# Side-chain replacements in a minibinder against a bacterial dehydrogenase

A phenylalanine projects from one of the target's helices, offering a broad aromatic surface to any protein that settles beside it. The target is a bacterial NAD(P)-dependent dehydrogenase of the short-subunit alcohol dehydrogenase family, possibly just one domain of it, and its partner is a 76-residue minibinder. All structures and binding effects described here come from prediction rather than experiment.

Target sequence: MLLDSKVVIVTGAASPRGIGKATAKALAAQGARVVILDLRKEDAESAARDLGEGHLGLACDVTDKAACVAAARAAVGKYGRVDGLINNAGITQPLKTMDIGPDNFDAIIDVNLRGTLYMSQAVICYVPV

Starting binder: GVRFEKEDGNVRIIIDIDVEPDDDDDIVDVNMPIDVFKKDEDGNERFVVFANHPFKILKSDVDRLEREVLPMIRSQ

Predicted complex (target, then binder):
């Protein structure tokens, strides 16, 4: 398996039809142990169970720096390593164009930019070289 | 597009901002991949983080987007 024994964190990956969960399934199919992060614990755990045995689901709001640190520590605590991170949590577009406005911009910056950097910072120290 | 790059120890962060017109004149489509690499002792880089979420913002907010990236890239 291309990713046998590797541990990969995927954020925003609990939606059954989302790209994040499809990515997590592909990683698991290549032998990876996958840590699914999402806002709701129940959703993240259910998505991890759907991948098969040996995966982990955790609640994590990526806009909360302390939550990102806690999630990275939990992944290392369970598997002893983290080899990669897929920052799939993100705001892509509203359902309707008329919903685009100042609040939309702030939310995008929070999740897509700040959240991505927070989660990356929390994980990078554990990634082996 | 506009590219921001920072290297901090053995970690390199690249943020690309690519803005394209939307059918709505007041809207732009943004593609902003964020890539993070980590170097080993020999200087070889591993790609360890990927984030790319195309999104739409007001055209008037494009300058704000670039201003938000700068402080996150610059060291303290």
């Amino acid at each position: 398996m291309l990713l046998d024994s590797k541990v990969v964190i995927v954020t925003g990956a609990a939606s059954p039809r989302g790209i994040g969960k499809a990515t997590a399934k592909a990683l698991a199919a290549q032998g990876a142990r996958v840590v699914i992060l999402d806002l709701r614990k129940e959703d993240a755990e259910s998505a991890a169970r759907d991948l098969g045995e040996g995966h982990l689901g955790l609640a994590c709001d990526v806009t909360d720096k302390a939550a990102c640190v806690a999630a990275a520590r939990a992944a290392v605590g369970k598997y002893g390593r983290v080899d990669g991170l897929i920052n799939n949590a993100g705001i892509t577009q509203p359902l309707k164009t008329m919903d685009i406005g100042p609040d939309n911009f702030d939310a995008i910056i929070d999740v897509n930019l700040r959240g991505t950097l927070y989660m990356s910072q929390a994980v990078i120290c554990y990634v082996p070289v | 597009g506009v590219r921001f790059e920072k290297e901090d120890g053995n970690v390199r962060i690249i943020i690309d901002i690519d803005v394209e017109p939307d059918d709505d004149d007041d809207i732009v489509d943004v593609n902003m991949p964020i890539d993070v690499f980590k170097k080993d002792e020999d200087g070889n880089e591993r790609f360890v983080v990927f984030a790319n979420h195309p999104f739409k913002i007001l055209k008037s907010d494009v300058d704000r987007l670039e201003r938000e990236v700068l402080p996150m890239i610059r060291s303290q």

That phenylalanine, target Phe105, is initially surrounded by binder Ile57, Asp61, Arg64 and Leu65. The binder's helix continues across target Leu113 and Leu117, while its fourth strand pairs with the target strand carrying Leu85 and Asn87. Each variant makes replacements in the incumbent, the best binder so far, and is compared with it.

## Val49 to Ile and Phe55 to Leu

Replacing Val49 with Ile and Phe55 with Leu is computed to be strongly unfavorable. In the incumbent's fourth strand, Val49 rests against target Leu85 and Ser120, and Phe55 against target Ile108. The variant cannot be placed reliably on the target, so its contacts are unknown. Crowding by the larger Ile or loss of the aromatic ring could be responsible. The starting design stays.

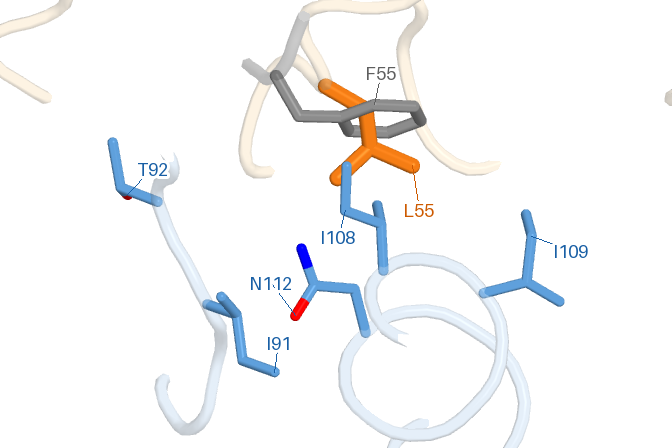
Phe55 to Leu, with the old side chain in gray, the new one in orange, and target Ile91, Thr92, Ile108, Ile109 and Asn112 in blue. In every panel, a dashed line is a polar contact in that particular model; a bond that most other predictions lack is treated as absent in the text.

## Asp35 to Asn

Asp35 to Asn performs on a par with the incumbent in silico and is not kept. Neither the acid nor the amide at this third-strand position holds a contact with the target. Elsewhere, binder Arg46 gains contact with target Val129, and binder Phe50 loses its backbone hydrogen bond to target Leu85.

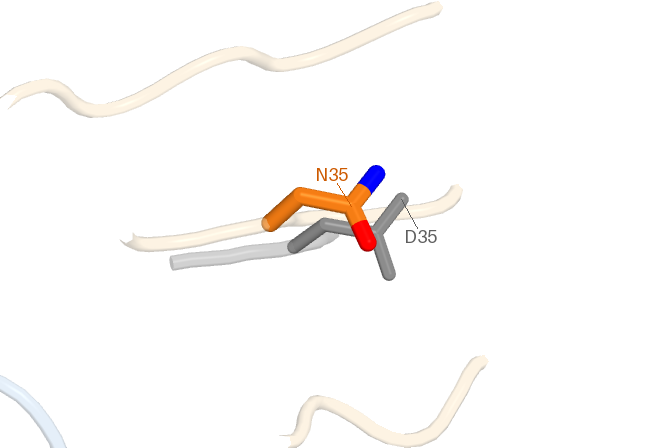
Asp35 to Asn, with no target residue near enough to show.

## Pro71 to Leu

Pro71 to Leu outperforms the incumbent in silico and is carried forward. Neither residue engages the target steadily. Binder Met32 gains contact with target Asn112 while binder Ala51 leaves target Thr116, an exchange that offers no clear explanation. Proline lacks the backbone NH used in helical hydrogen bonding, so leucine may help by making the binder's helix more regular.

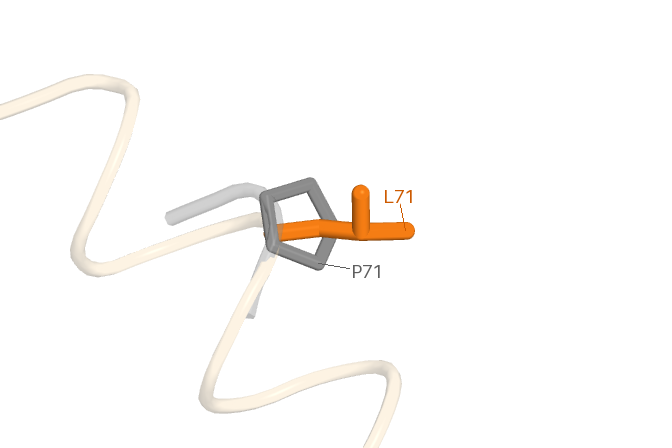
Pro71 to Leu, with no target residue within drawing range.

## Asn52 to Tyr

Changing Asn52 to Tyr is computed to be neutral, and the incumbent stands. Although this position lies on the pairing strand, asparagine only grazes target Asn87, and the much larger tyrosine does no more.

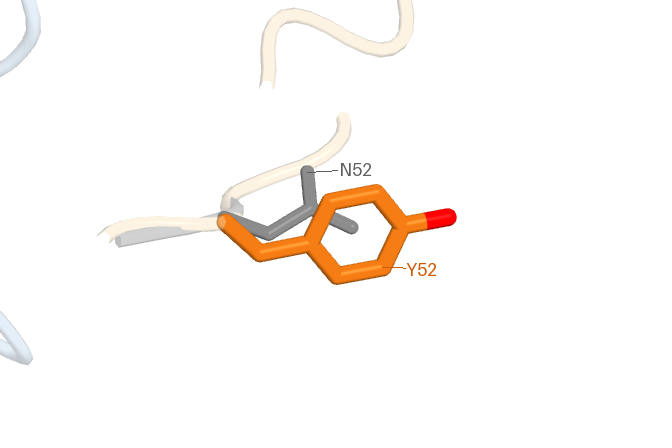
Asn52 to Tyr, with no target residue close enough to appear.

## Leu70 to Glu and Met72 to Ala

Together, Leu70 to Glu and Met72 to Ala are computed to be favorable, and both enter the incumbent. Position 70 has no stable target contact before or after. Met72 lies across target Leu113, Arg114, Leu117 and Tyr118, whereas alanine reaches only Leu113, and binder Arg46 loses a salt bridge to target Asp83.

These reduced contacts do not explain the gain. Alanine's preference for helices might contribute, as might a water-friendly glutamate away from the interface, but their effects cannot be separated.

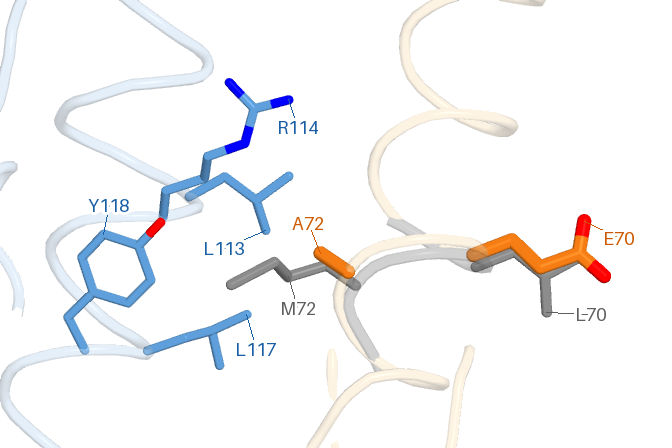
Met72 to Ala and Leu70 to Glu, shown with target Leu113, Arg114, Leu117 and Tyr118.

## Ile73 to Leu

Ile73 to Leu leaves the prediction essentially unchanged and is set aside. The replacement moves a branch point within a hydrophobic side chain on the helix, and neither isomer makes lasting contact with the target.

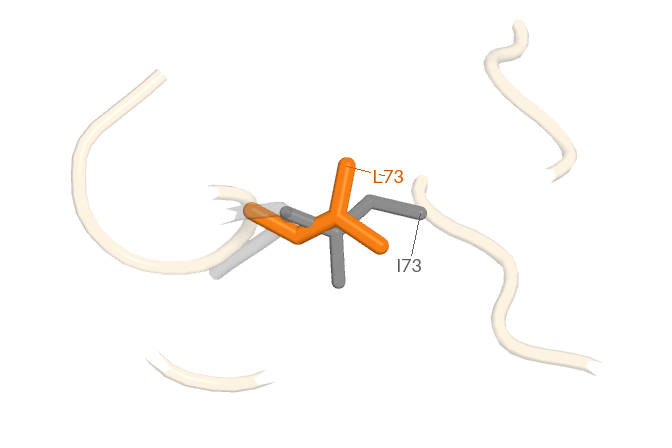
Ile73 to Leu, with the target too distant to draw.

## Lys6 to Phe

With Lys6 changed to Phe, the variant roughly ties the incumbent in silico, so lysine stays. This first-strand position is off the interface in both forms. Farther away, binder Glu68 picks up target Phe105 and binder Gln76 releases target Leu117.

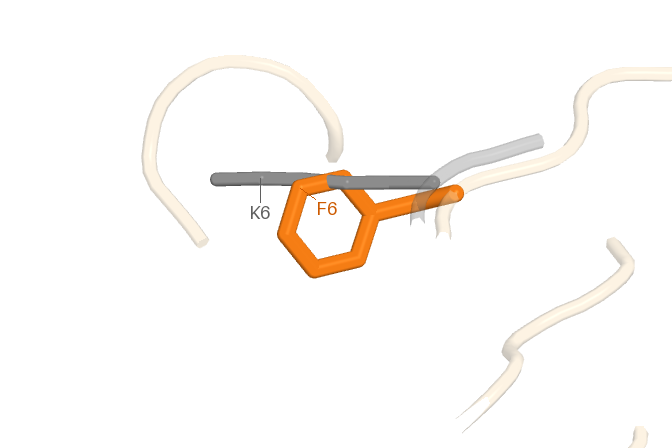
Lys6 to Phe in the binder, with no target residue in range.

## Pro33 to Val and Phe50 to Tyr

The variant combining Pro33 to Val and Phe50 to Tyr outperforms in silico and becomes the incumbent. Position 33 makes no persistent target contact either way, and Tyr50 keeps the backbone hydrogen bonds of Phe50 to target Leu85 and Asn87. Binder His53 shifts from target Asn88 to Asn112, binder Arg46 recovers its salt bridge with target Asp83, and binder Ile34 loses contact with target Leu113.

Valine suits a strand much better than proline and may steady the sheet, although the benefit could also come from the tyrosine.

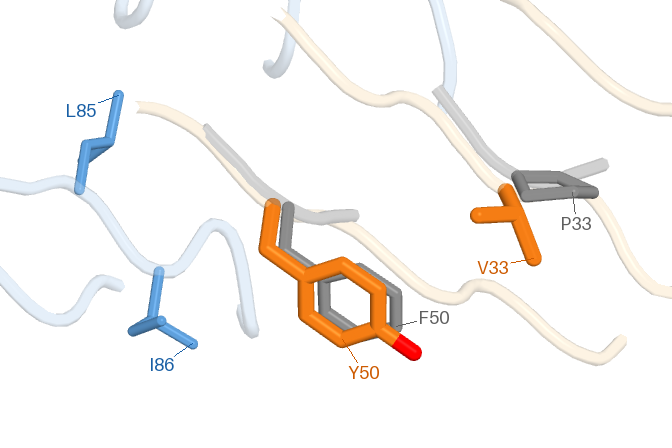
Phe50 to Tyr and Pro33 to Val, shown with target Leu85 and Ile86.

## Ile34 to Gln and Asp40 to Glu

Ile34 to Gln with Asp40 to Glu underperforms by a wide margin in silico, and both are dropped. On the third strand, Gln34 preserves the contact with target Thr116 and adds hydrogen bonds to target Asn87 and Ser120. Glu40 loses the contact that aspartate makes with target Val129. Binder His53 trades its hydrogen bonds to target Asn112 and Thr116 for the backbone of target Asn87 and Ala89.

The added hydrogen bonds may not repay the cost of stripping water from glutamine, though the change at position 40 could equally be to blame.

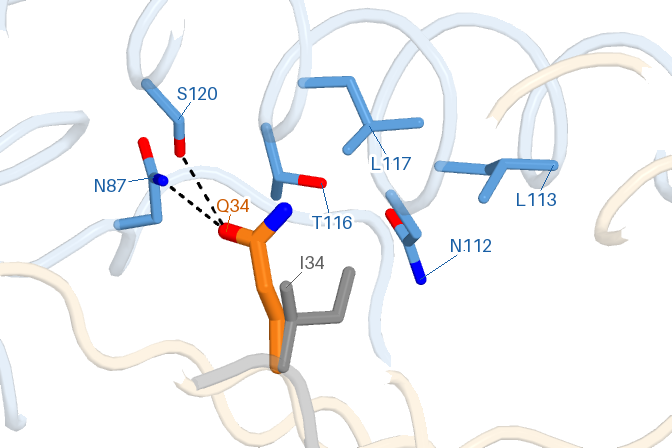
Ile34 to Gln among target Asn87, Leu113, Thr116 and Ser120.

## Asp24 to Thr

Asp24 to Thr is computed to make little difference and is not adopted. Aspartate in this binder loop hydrogen-bonds to target Thr97, which threonine merely brushes. That bond therefore seems to add little to predicted binding.

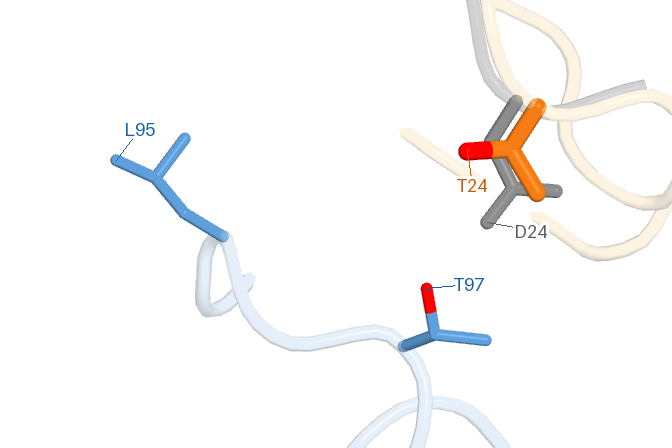
Asp24 to Thr beside target Leu95 and Thr97.

## Asp40 to Ile and Leu58 to Ile

The pair Asp40 to Ile and Leu58 to Ile is computed to be unfavorable, leaving the incumbent in place. Ile40 still meets target Val129, and Ile58 keeps target Ile100 while adding Gly101. Other packing appears too, including binder Glu41 against target Val129, but the salt bridge from binder Arg46 to target Asp83 disappears. An earlier variant improves despite losing that bridge, so the contacts leave the cause uncertain.

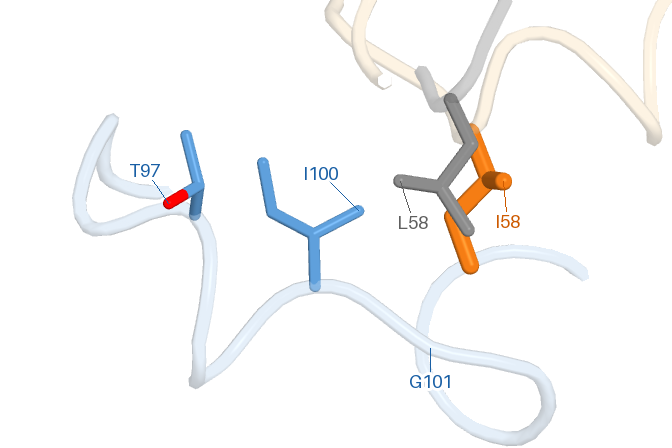
Leu58 to Ile near target Thr97, Ile100 and Gly101.

## Lys38 to Glu and Lys56 to His

Changing Lys38 to Glu and Lys56 to His makes the binder underperform severely in silico, so both lysines remain. Lys38 hydrogen-bonds to the backbone of target Ile124 and Val127 and lies against Ile124 and Val129, whereas glutamate scarcely reaches Ile124. Position 56 only skims the target in either form. Binder Val48 and Tyr50 also lose their backbone pairing with target Leu85, and binder Arg46 its bridge to target Asp83.

Lysine can donate hydrogen bonds to backbone carbonyls and a carboxylate cannot, making position 38 the likelier cause, though it is not tested alone.

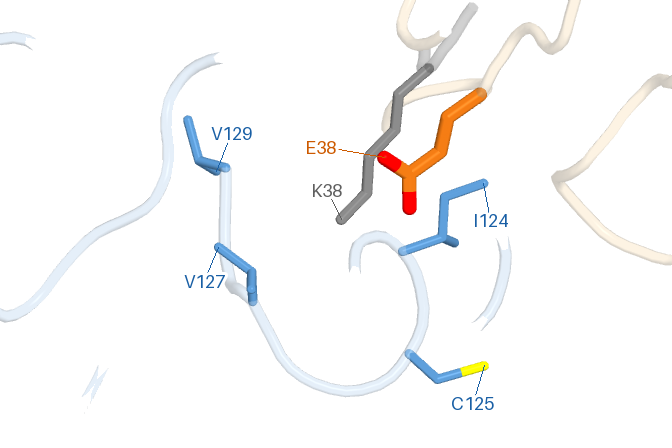
Lys38 to Glu beside target Ile124, Cys125, Val127 and Val129.

## Arg64 to Asn

Arg64 to Asn comes out about level with the incumbent in silico and is not retained. Asparagine still touches target Phe105 but gives up arginine's salt bridge with target Asp106, and binder Ile57 slips off Phe105. This charge pair on the helix appears dispensable.

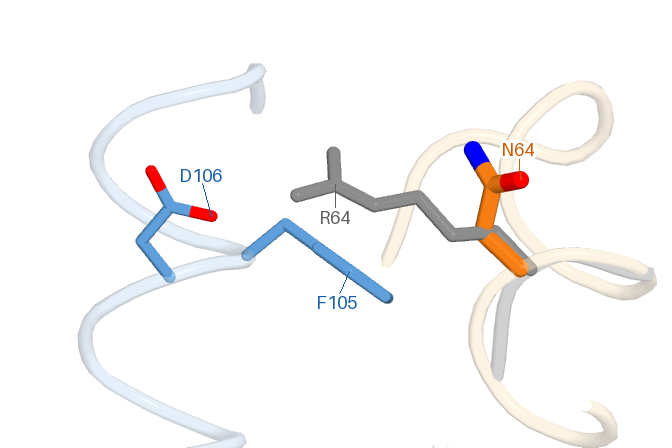
Arg64 to Asn next to target Phe105 and Asp106.

## Arg46 to Gly

Replacing Arg46 with Gly is computed to be unfavorable, and arginine stays. Despite sitting near the positive charges of target Lys6 and Arg81, Arg46 forms a salt bridge with target Asp83 and a hydrogen bond to the backbone of target Pro128. Glycine makes neither, and binder Asp24 also lets go of target Thr97. The penalty plausibly reflects the missing arginine contacts, perhaps compounded by glycine's flexibility in the pairing strand.

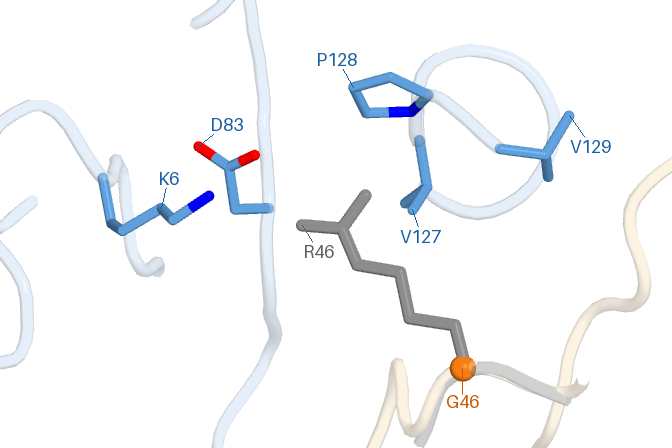
Arg46 to Gly with target Lys6, Asp83, Val127, Pro128 and Val129.

## Ile34 to Ser and Leu65 to Phe

Ile34 to Ser plus Leu65 to Phe is neutral in silico, and neither is carried forward. Serine has little of isoleucine's contact with target Thr116, while Phe65 on the helix keeps target Phe105 and extends to Ile109. A gain may be offsetting a loss, or both may be harmless. Binder His53 switches partners as it does in the Gln34 variant, so neither that switch nor polarity at position 34 readily explains the earlier drop by itself.

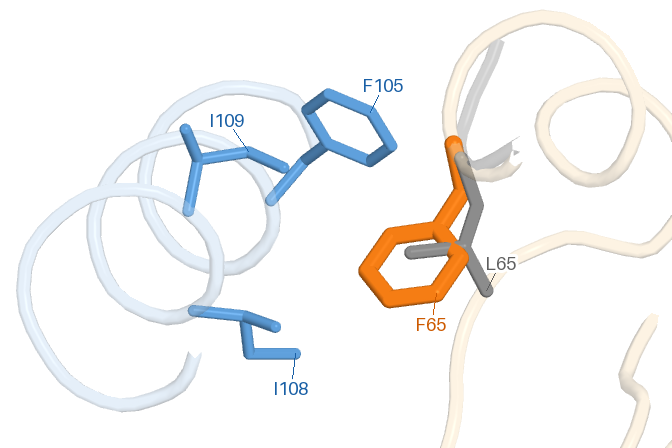
Leu65 to Phe near target Phe105, Ile108 and Ile109.

## Asp61 to Leu

Asp61 to Leu has no appreciable computed effect, so the incumbent holds. Both side chains lean on target Phe105 from the helix. Binder Leu58 gains target Gly101, and binder Asp24 loses its bond to target Thr97. A hydrophobic residue looks a natural partner for the aromatic ring, yet brings no predicted advantage here.

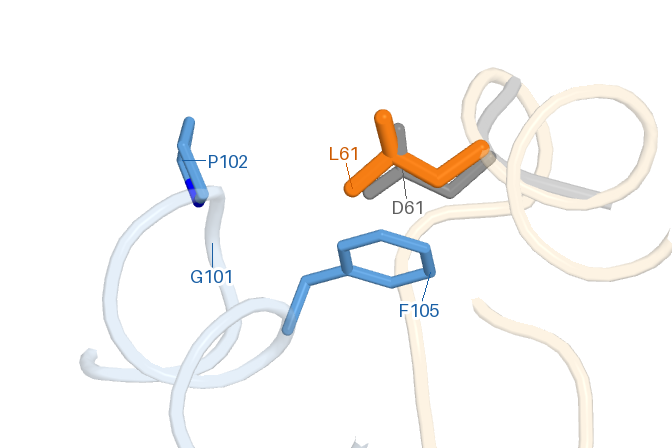
Asp61 to Leu beside target Gly101, Pro102 and Phe105.

## Phe55 to Arg and Glu68 to Thr

Combining Phe55 to Arg with Glu68 to Thr is computed to be highly unfavorable, and the variant is discarded. Arg55 still lies against target Ile108 and Thr68 against target Ile109, but the salt bridge from Glu68 to target Arg114 is gone. Binder His53 also loses its hydrogen bonds to target Asn112 and Thr116. Placing a charge against a hydrophobic surface, removing a charge pair, or both could account for the result.

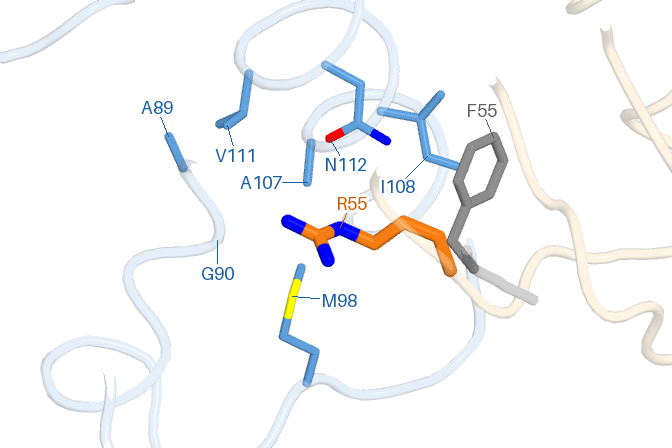
Phe55 to Arg among target Ala89, Gly90, Ile108, Val111 and Asn112.

## Val2 to Lys and Ile14 to Val

The variant with Val2 to Lys and Ile14 to Val about matches the incumbent in silico and is passed over. These positions on the first and second strands have no sustained target contact before or after, consistent with the flat result.

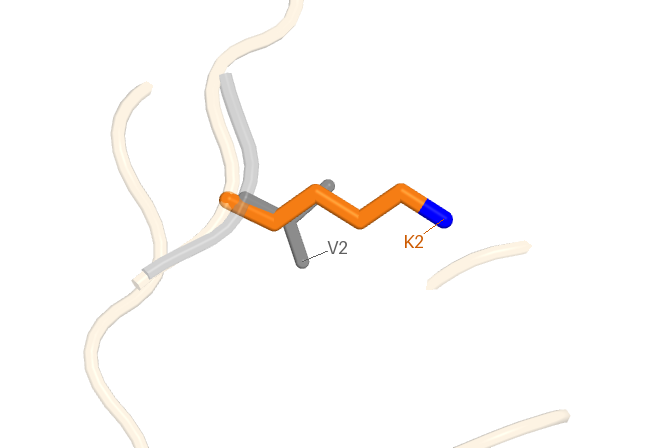
Val2 to Lys, with no target residue near enough to include.

## Phe55 to Tyr and Glu68 to Lys

Phe55 to Tyr together with Glu68 to Lys underperforms heavily in silico, and neither is kept. Tyr55 retains target Ile108 and adds Thr92 and Asn112. Lys68 retains target Ile109 and adds Phe105, but forfeits the salt bridge with target Arg114. Binder His53 loses its bond to the backbone of target Asn112, and binder Arg64 its bridge to target Asp106.

The extra hydroxyl may fit poorly where phenylalanine sits, or lysine may be repelled by target Arg114. Either could outweigh the broader packing.

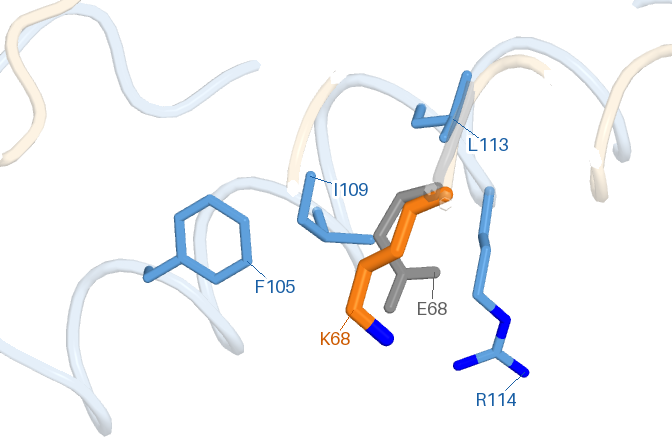
Glu68 to Lys with target Phe105, Ile109, Leu113 and Arg114.

## The resulting design

The best design overall carries Pro33 to Val, Phe50 to Tyr, Leu70 to Glu, Pro71 to Leu and Met72 to Ala. It far outperforms the starting binder in silico, and its interface is predicted with confidence.

Final binder: GVRFEKEDGNVRIIIDIDVEPDDDDDIVDVNMVIDVFKKDEDGNERFVVYANHPFKILKSDVDRLEREVELAIRSQ

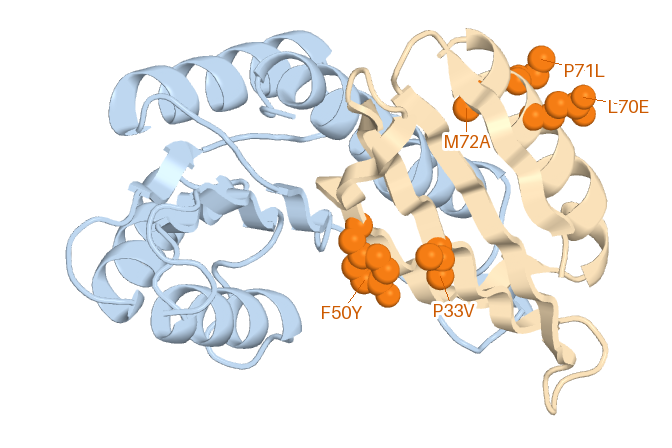
The whole final complex, with the target in pale blue, the binder in pale orange, and side chains that differ from the start as orange spheres.

## What this target wants from a binder

The predictions favor a binder strand that pairs with target Leu85 and Asn87 through the backbone of positions 48 and 50, with hydrophobic side chains covering the neighboring helices. Binder Val48 meets target Ile124, binder Val49 meets target Leu85, and binder Phe55 meets target Ile108. Binder Ile57 and Leu65 cover target Phe105, while binder Met32, Val69 and the small Ala72 cover target Leu113.

Near the target's C-terminal end, the models favor long, positively charged hydrogen-bond donors at binder positions 46 and 38. The evidence for Arg46 comes from a single replacement, and that for Lys38 from a pair. Paired replacements also argue for keeping phenylalanine at 55, aspartate at 40 and an acid at 68 opposite target Arg114, without establishing their individual importance. The polar side chains at binder positions 24, 61 and 64 appear more negotiable.

None of the retained replacements adds a target contact of its own, which suggests that the predictions reward residues suited to the binder's strands and helix. They argue against prolines in those elements, against reversing the charges at 38 and 68, and against assuming that extra packing or hydrogen bonds will raise predicted affinity.